The binding site on this phage ABA sandwich domain-containing protein from Paenibacillus posed a mixed chemical problem. Exposed nonpolar side chains lay among charged ones, and covering such a surface also displaces water from the charges. The binder was a nanobody (VHH). All structures and binding effects here were computed, and none was measured.

Target sequence: MTLTREEIQGKKPGREMDALIAEKVLGWTDIRRVNPAVIHSFSADGNHANVGFSPVLYKHVPFPLYSTDISAAWEVVDKLRIAVTPQSIGAPEELSYMAEYENAPYVELKRVFAKTAPETICKCALLAVLNL

Starting nanobody, numbered sequentially rather than by an antibody scheme: QVQLVESGGRLVQTGGSLRLSCAASGDISRIELMGWFRQAPGKEREFVAAIDLKGEDIYYADSVAGRFTISRDNAKNTVALQMNSLKPEDTAIYYCAANRDVGKFLGFKYWGQGTQVTVSS

Structure prediction before any mutation:
């Protein structure tokens, strides 16, 4: 179960990225998907509740939408001290945000660009904690 | 002062392939991003692809993802754009561009003169 830099860069914002952040960055465990047959109260677009064991609350609860919700992504910024830099209005949409992390000599500079701040933060964080 | 020189633009048929190259020269030690933009007649310049020379990551516009590949040549100051499955919509002047100061970024600052790519039906 070894993630590569290419796999992380290719992931889209969503459940899989959120689960990776919860597990690899924030220490959640027992991450699972709620059975679709009981999701009457969930979104009609087919998203399942993203549940794991919270290391803070010591119980199973939904983990935040780190890769799409800036308030959730800011927990990641706070934990790792990720630098987040919006690019100028003229930048390509795909390069709208830059995120950086460095903790030399243990972790050399990790830098990534993406379309949104939450996505950029999450990708940078995964590269940092996995040292990729 | 950074100079960028594109090469490789020409006429090709729909479905064909073409490789563009961009060589950077001058004060290139601090170039952090290199990439490609294109401009078709009557349209605004649009992003095609970029490579982060420090982070080694690659970024593509949705319109070319899966068909185009940007790569860095062994010289480190040269990047290439491999264009496959070309369509008439890919007809444009292709510009190489570079930036030295991400994070203080006002856009790509250095531009080549452009190379014409024409895709015939």

In the starting model, binder E32 and D52 formed salt bridges with target R111, binder D57 with target R5, and binder D62 with target K115. Binder L33, Y59 and V102 gathered around target F113, while binder F37, F47 and F108 covered target P92. Each variant was built from, and compared with, the best design so far, called the reference.

## Variant 1

With D52Q and L106H, the nanobody was expected to be a weaker binder. In CDR2, neutral Q52 gave up the salt bridge to target R111, only grazing it and F113. Position 106 in CDR3 brushed target S88 as before, but binder V102 lost its packing against target M98 and F113. The missing charge was a plausible cause, though neither swap was tested alone.

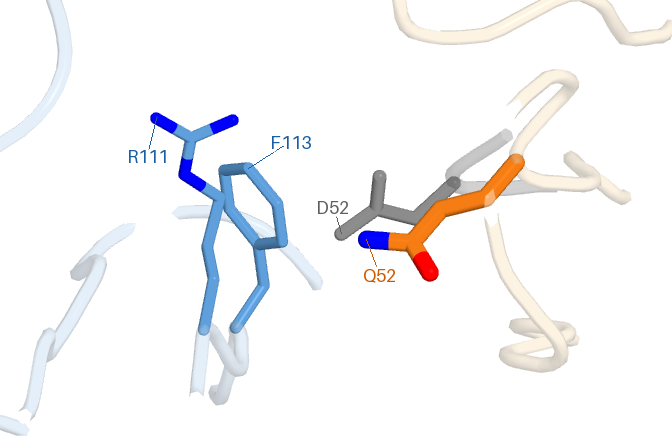
D52Q beside target R111 and F113, with the old side chain gray, the new one orange and target residues blue. Each close-up shows one of several predicted models, with close polar atoms joined by dashes; the text follows the consensus of the predictions, so the two can differ.

## Variant 2

D57N, Y59R and V102A made binding far less likely, by the model. No reliable bound arrangement emerged. In the reference, D57 had engaged target R5 and Q9, Y59 had rested on target L95 and F113, and V102 had covered target M98 and F113. Removing an acid while cutting back nonpolar surface probably undermined the fit.

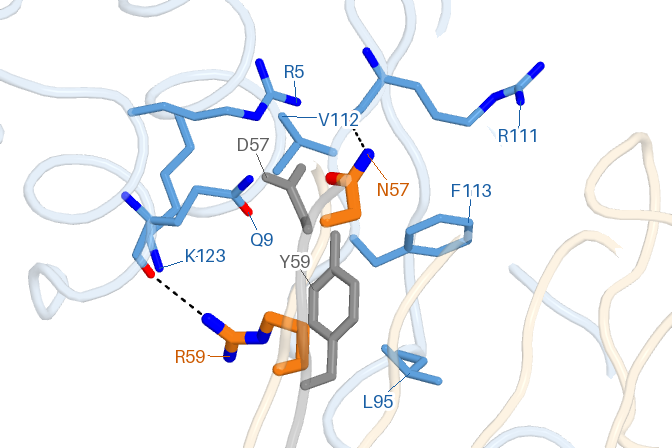
Y59R and D57N, with target residues including R5, Q9, L95 and F113.

## Variant 3

The swaps D52R, D57K and V102G gave what was expected to be a much weaker binder, with no trustworthy placement on the target. Positive side chains replaced the acids paired with target R111 and R5, presumably turning attraction into repulsion. Glycine also left no side chain to cover target M98 and F113.

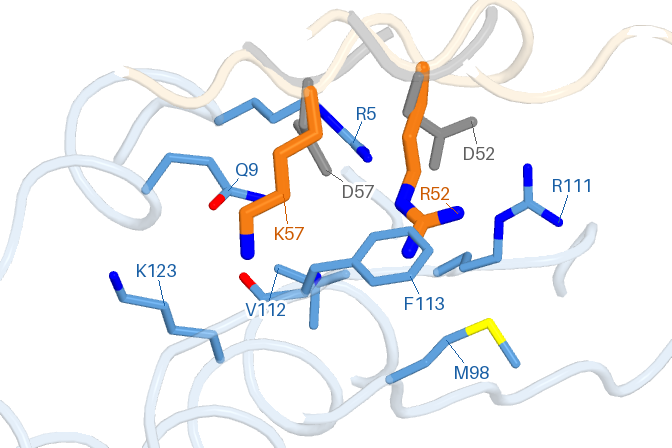
D57K and D52R near target R5, Q9 and R111, with the variant laid onto the earlier design's pose.

## Variant 4

Pairing D52K with G55L left the nanobody far less likely to bind, by the model. Its position on the target was uncertain. Lysine reversed the charge facing target R111, a likely penalty, and leucine added bulk where CDR2 glycine had only skimmed target R5.

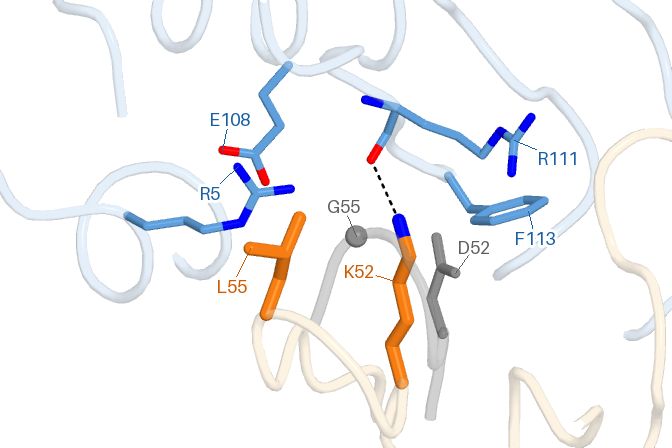
D52K and G55L with target R5, E108, R111 and F113.

## Variant 5

A much weaker binder was expected from L33W, Y59F and L106F. The complex could not be modelled with confidence. Tryptophan may have crowded target F113, where L33 of CDR1 had fitted, and F59 lacked the hydroxyl that probably made the hydrogen bond to that residue's backbone. L106 had made only glancing contact with target S88.

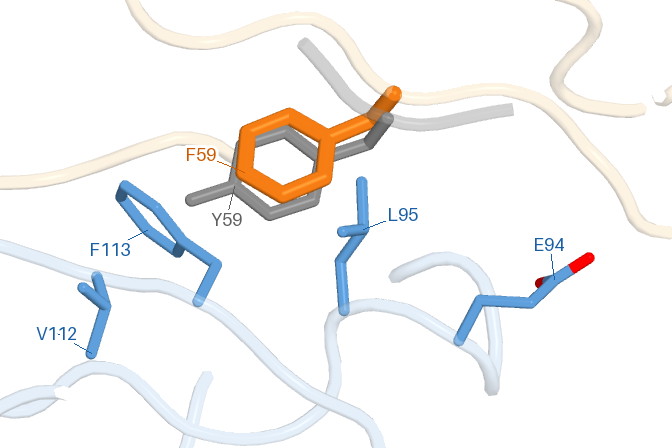
Y59F with target E94, L95, V112 and F113.

## Variant 6

G103R, K104N and F105L, all in CDR3, made the design more likely to bind, by the model. G103 had hardly reached target T85, Q87 and M98, whereas R103 formed a salt bridge with target E100, despite lying near the like charge of target R111. Position 104 still had no stable contact. L105 lost the phenylalanine's packing against target Q87 and its backbone hydrogen bond to target S88, while binder V102 gained a backbone hydrogen bond to target Q87. The new charge pair may have outweighed the losses. All three swaps entered the reference.

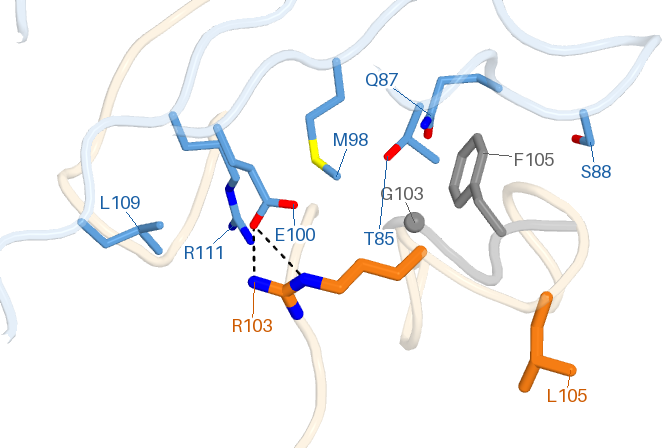
G103R and F105L, with target residues including Q87, S88, E100 and R111.

## Variant 7

Carrying I58T and L106F, this variant was expected to be a stronger binder, and it became the reference. Neither residue at CDR2 position 58 held a steady contact, and F106 only brushed target S88, as leucine had. The contacts did not explain the gain.

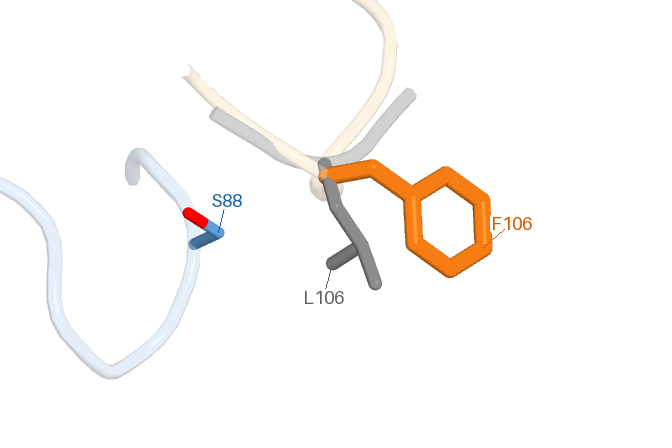
L106F beside target S88.

## Variant 8

After D52V, N99S and G107R, the model rated binding far less likely. V52 lay against target F113 but could not pair with target R111, and binder E32 lost its salt bridge to that arginine too. Binder L33 and F47 came away from target F113 and L95, respectively. In CDR3, S99 and R107 lost faint contacts with target Q87 and S88. New nonpolar contact apparently could not make up for stripping the arginine of its acidic partners.

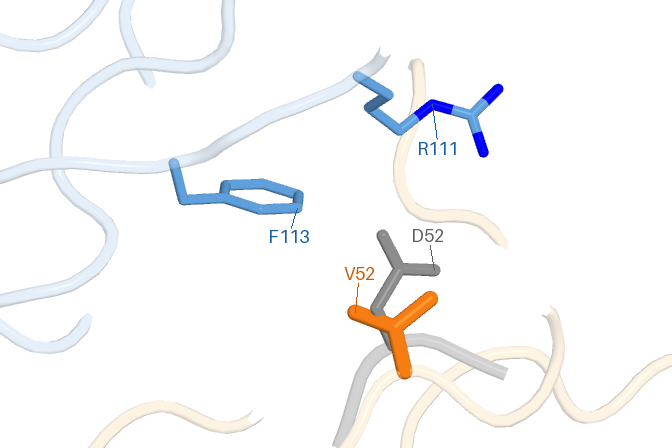
D52V with target R111 and F113.

## Variant 9

L33Y with V102A was expected to yield a much weaker binder. Y33 kept contact with target F113 and added packing and a hydrogen bond to target R111. A102, however, lost the valine's backbone hydrogen bond to target Q87 and its hold on target M98 and F113. That loss may have dominated, although the bulkier tyrosine could have had its own cost.

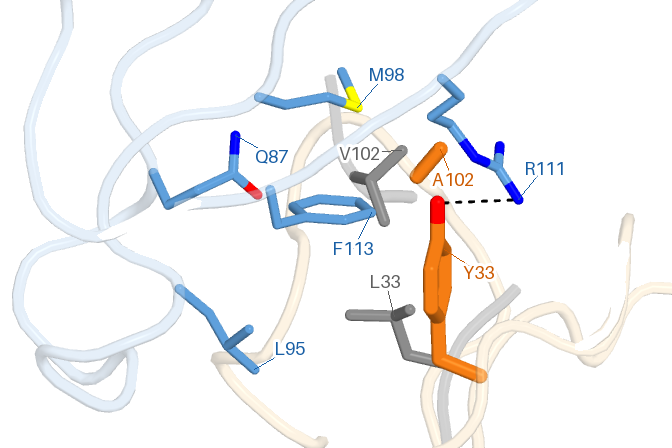
V102A and L33Y with target Q87, L95, M98, R111 and F113.

## Variant 10

I31L, N99T and G107D raised the modelled likelihood of binding. None of the new residues, in CDR1 or CDR3, touched the target consistently, and the old ones had at most grazed it. Elsewhere, binder V102 gained packing against target R111, and binder R103 settled on target M98, no longer close to R111's positive charge. Against this, binder F108 left target P92 and L95, and binder D62 neared the acidic target E94. The benefit may have come indirectly, through the shape of CDR3. These swaps were carried forward.

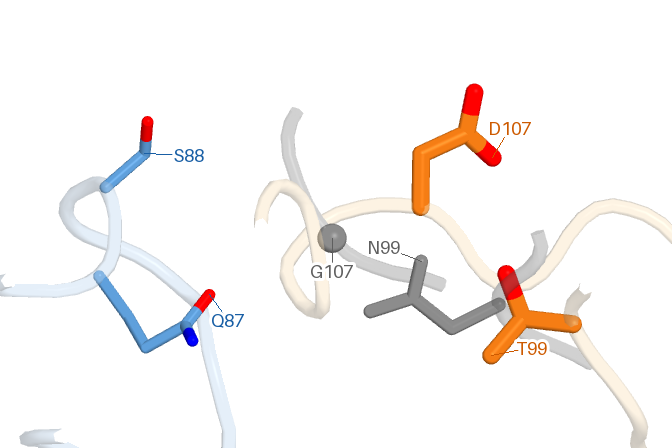
G107D and N99T with target Q87 and S88.

## Variant 11

With R100T, V102A and L105M, a much weaker binder was expected. A102 kept contact with target R111 but lost target Q87, M98 and F113. In the current reference, L105 lay against target Q87, L95 and F113, with a backbone hydrogen bond to Q87; M105 retained only L95 and F113. CDR3 thus seemed less well anchored. Binder position 100 had no lasting contact before or after.

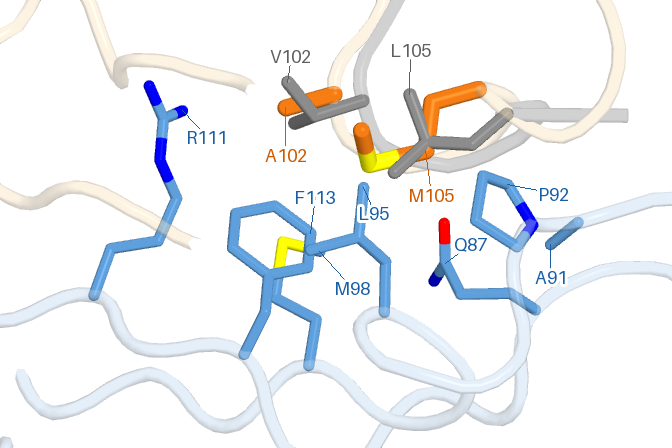
L105M and V102A, with target residues including Q87, L95, M98 and F113.

## Variant 12

The combination of L33Y, G55L and V102A was far less likely to bind, by the model. Y33 stayed on target F113, L55 newly reached target L109 and R111, and binder R103 and N104 picked up contacts with target Q87. Yet A102 kept only marginal contacts, binder E32 lost its salt bridge to target R111, and framework F37 and F47 parted from target P92 and E94, respectively. The added contacts appeared to be a poor trade for the established ones.

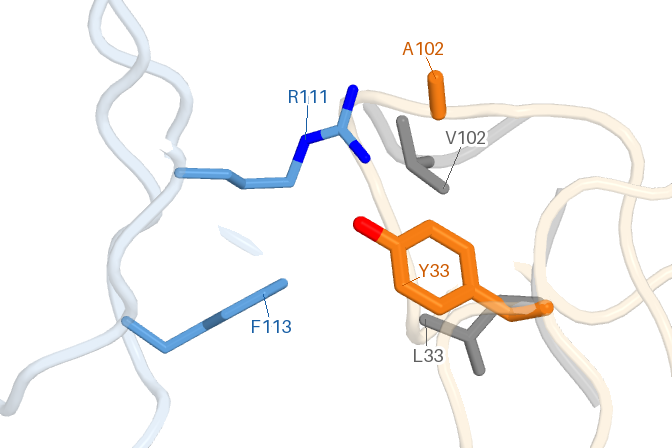
V102A and L33Y near target R111 and F113, with the old binder laid onto the new pose.

## Variant 13

A50S, Y59M and L105M were expected to make a far weaker binder. S50 in CDR2 skimmed target L95, as alanine had. M59 touched target E94, L95 and A114 but lost the tyrosine's packing and hydrogen bond at target F113. Binder D57 took up a bond to that backbone and lost its salt bridge with target R5. M105 gave up the leucine's contacts and merely brushed target S88. Flexible methionines seemed poor substitutes for the ring and the branched side chain.

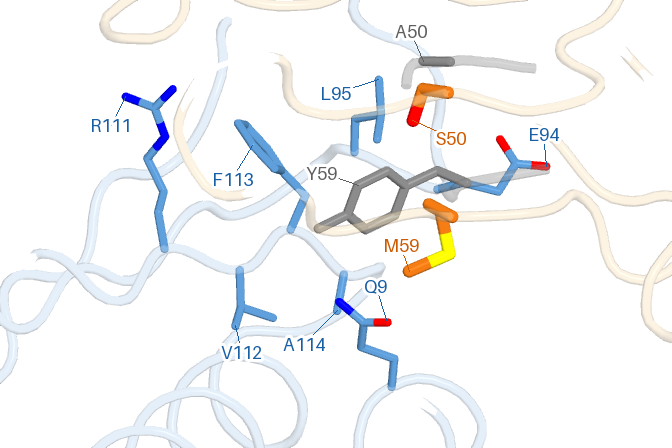
Y59M and A50S, with target residues including E94, L95, F113 and A114.

## Variant 14

Introducing V102A, F108I and K109D made binding less likely, by the model. A102 preserved the backbone hydrogen bond to target Q87 and contact with target R111, but no longer covered target M98 and F113. Binder positions 108 and 109 had no stable contacts in either form. This pointed to the valine's missing methyl groups, without excluding indirect effects of the other swaps.

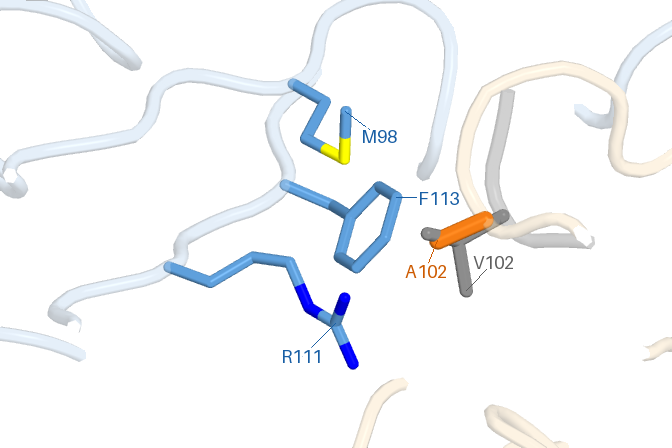
V102A with target M98, R111 and F113.

## Variant 15

The variant with V102A and L105M was expected to be a weaker binder. A102 held only target R111, and M105 made no steady contact, so both positions let go of target Q87 and F113. Variant 11 differed only by R100T and had fared worse still, suggesting that binder R100 helped in a way its contacts did not reveal.

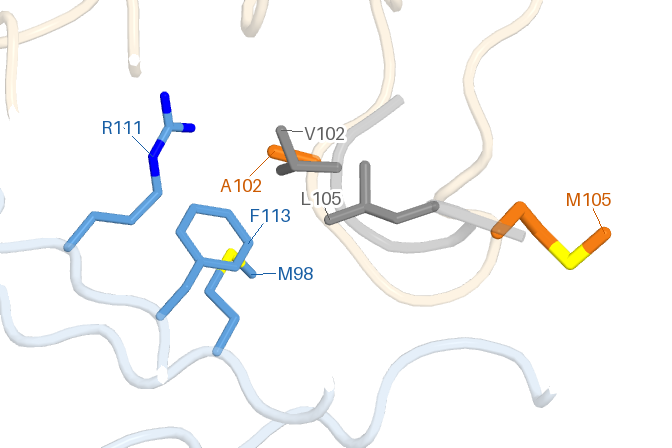
L105M and V102A near target M98, R111 and F113, with the old binder laid onto the new pose.

## Variant 16

A50Y, Y59L and L105Y left the design far less likely to bind, by the model, and no dependable complex was found. The new tyrosines may have been too large for the space around target L95, which A50 had grazed and L105 had covered. L59 also had no hydroxyl to offer the backbone of target F113.

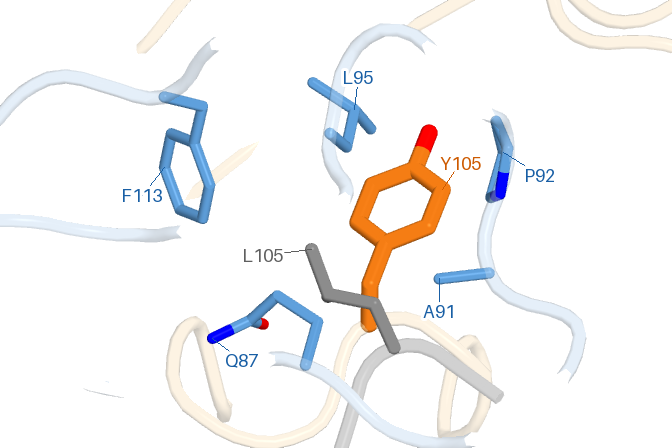
L105Y with target Q87, A91, P92, L95 and F113.

## What the predictions favored

The best design was variant 10, expected to be a much stronger binder than the start, with a confidently predicted interface. It carried I31L, I58T, N99T, G103R, K104N, F105L, L106F and G107D.

Final sequence: QVQLVESGGRLVQTGGSLRLSCAASGDISRLELMGWFRQAPGKEREFVAAIDLKGEDTYYADSVAGRFTISRDNAKNTVALQMNSLKPEDTAIYYCAATRDVRNLFDFKYWGQGTQVTVSS

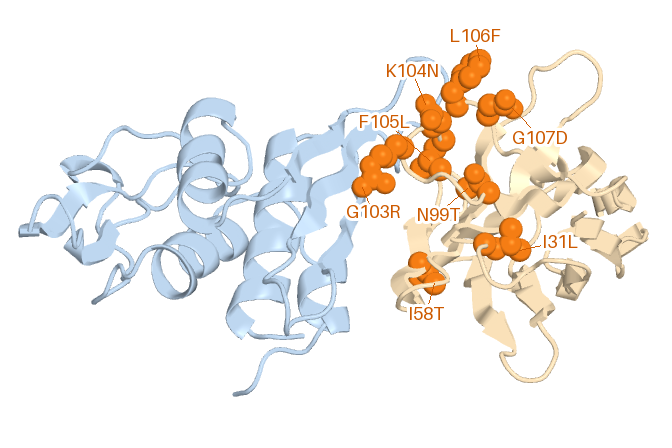
The final complex, with the target pale blue, the binder pale orange and side chains that differ from the start as orange spheres.

The predictions favored close nonpolar packing over target L95, M98 and F113, supplied by binder L33, Y59, V102 and L105. Medium-sized branched side chains suited positions 33, 102 and 105, with the backbones of 102 and 105 hydrogen-bonding to target Q87. Tyrosine at 59 offered both a ring and a hydrogen bond. Nearby, binder F37 and F47 covered target P92, and binder F106 rested on target G90.

Around this patch, the model preferred complementary charges: binder E32 and D52 for target R111, binder D57 for target R5, binder D62 for target K115, and binder R103 for target E100.

The changes to avoid, on these predictions, were neutralizing or reversing the acids at binder positions 52 and 57, shrinking V102, replacing Y59, putting a large aromatic at 33, and exchanging L105 for methionine or tyrosine. R100 also seemed worth keeping. Because swaps always came in groups, these preferences rested mostly on recurring patterns rather than isolated tests.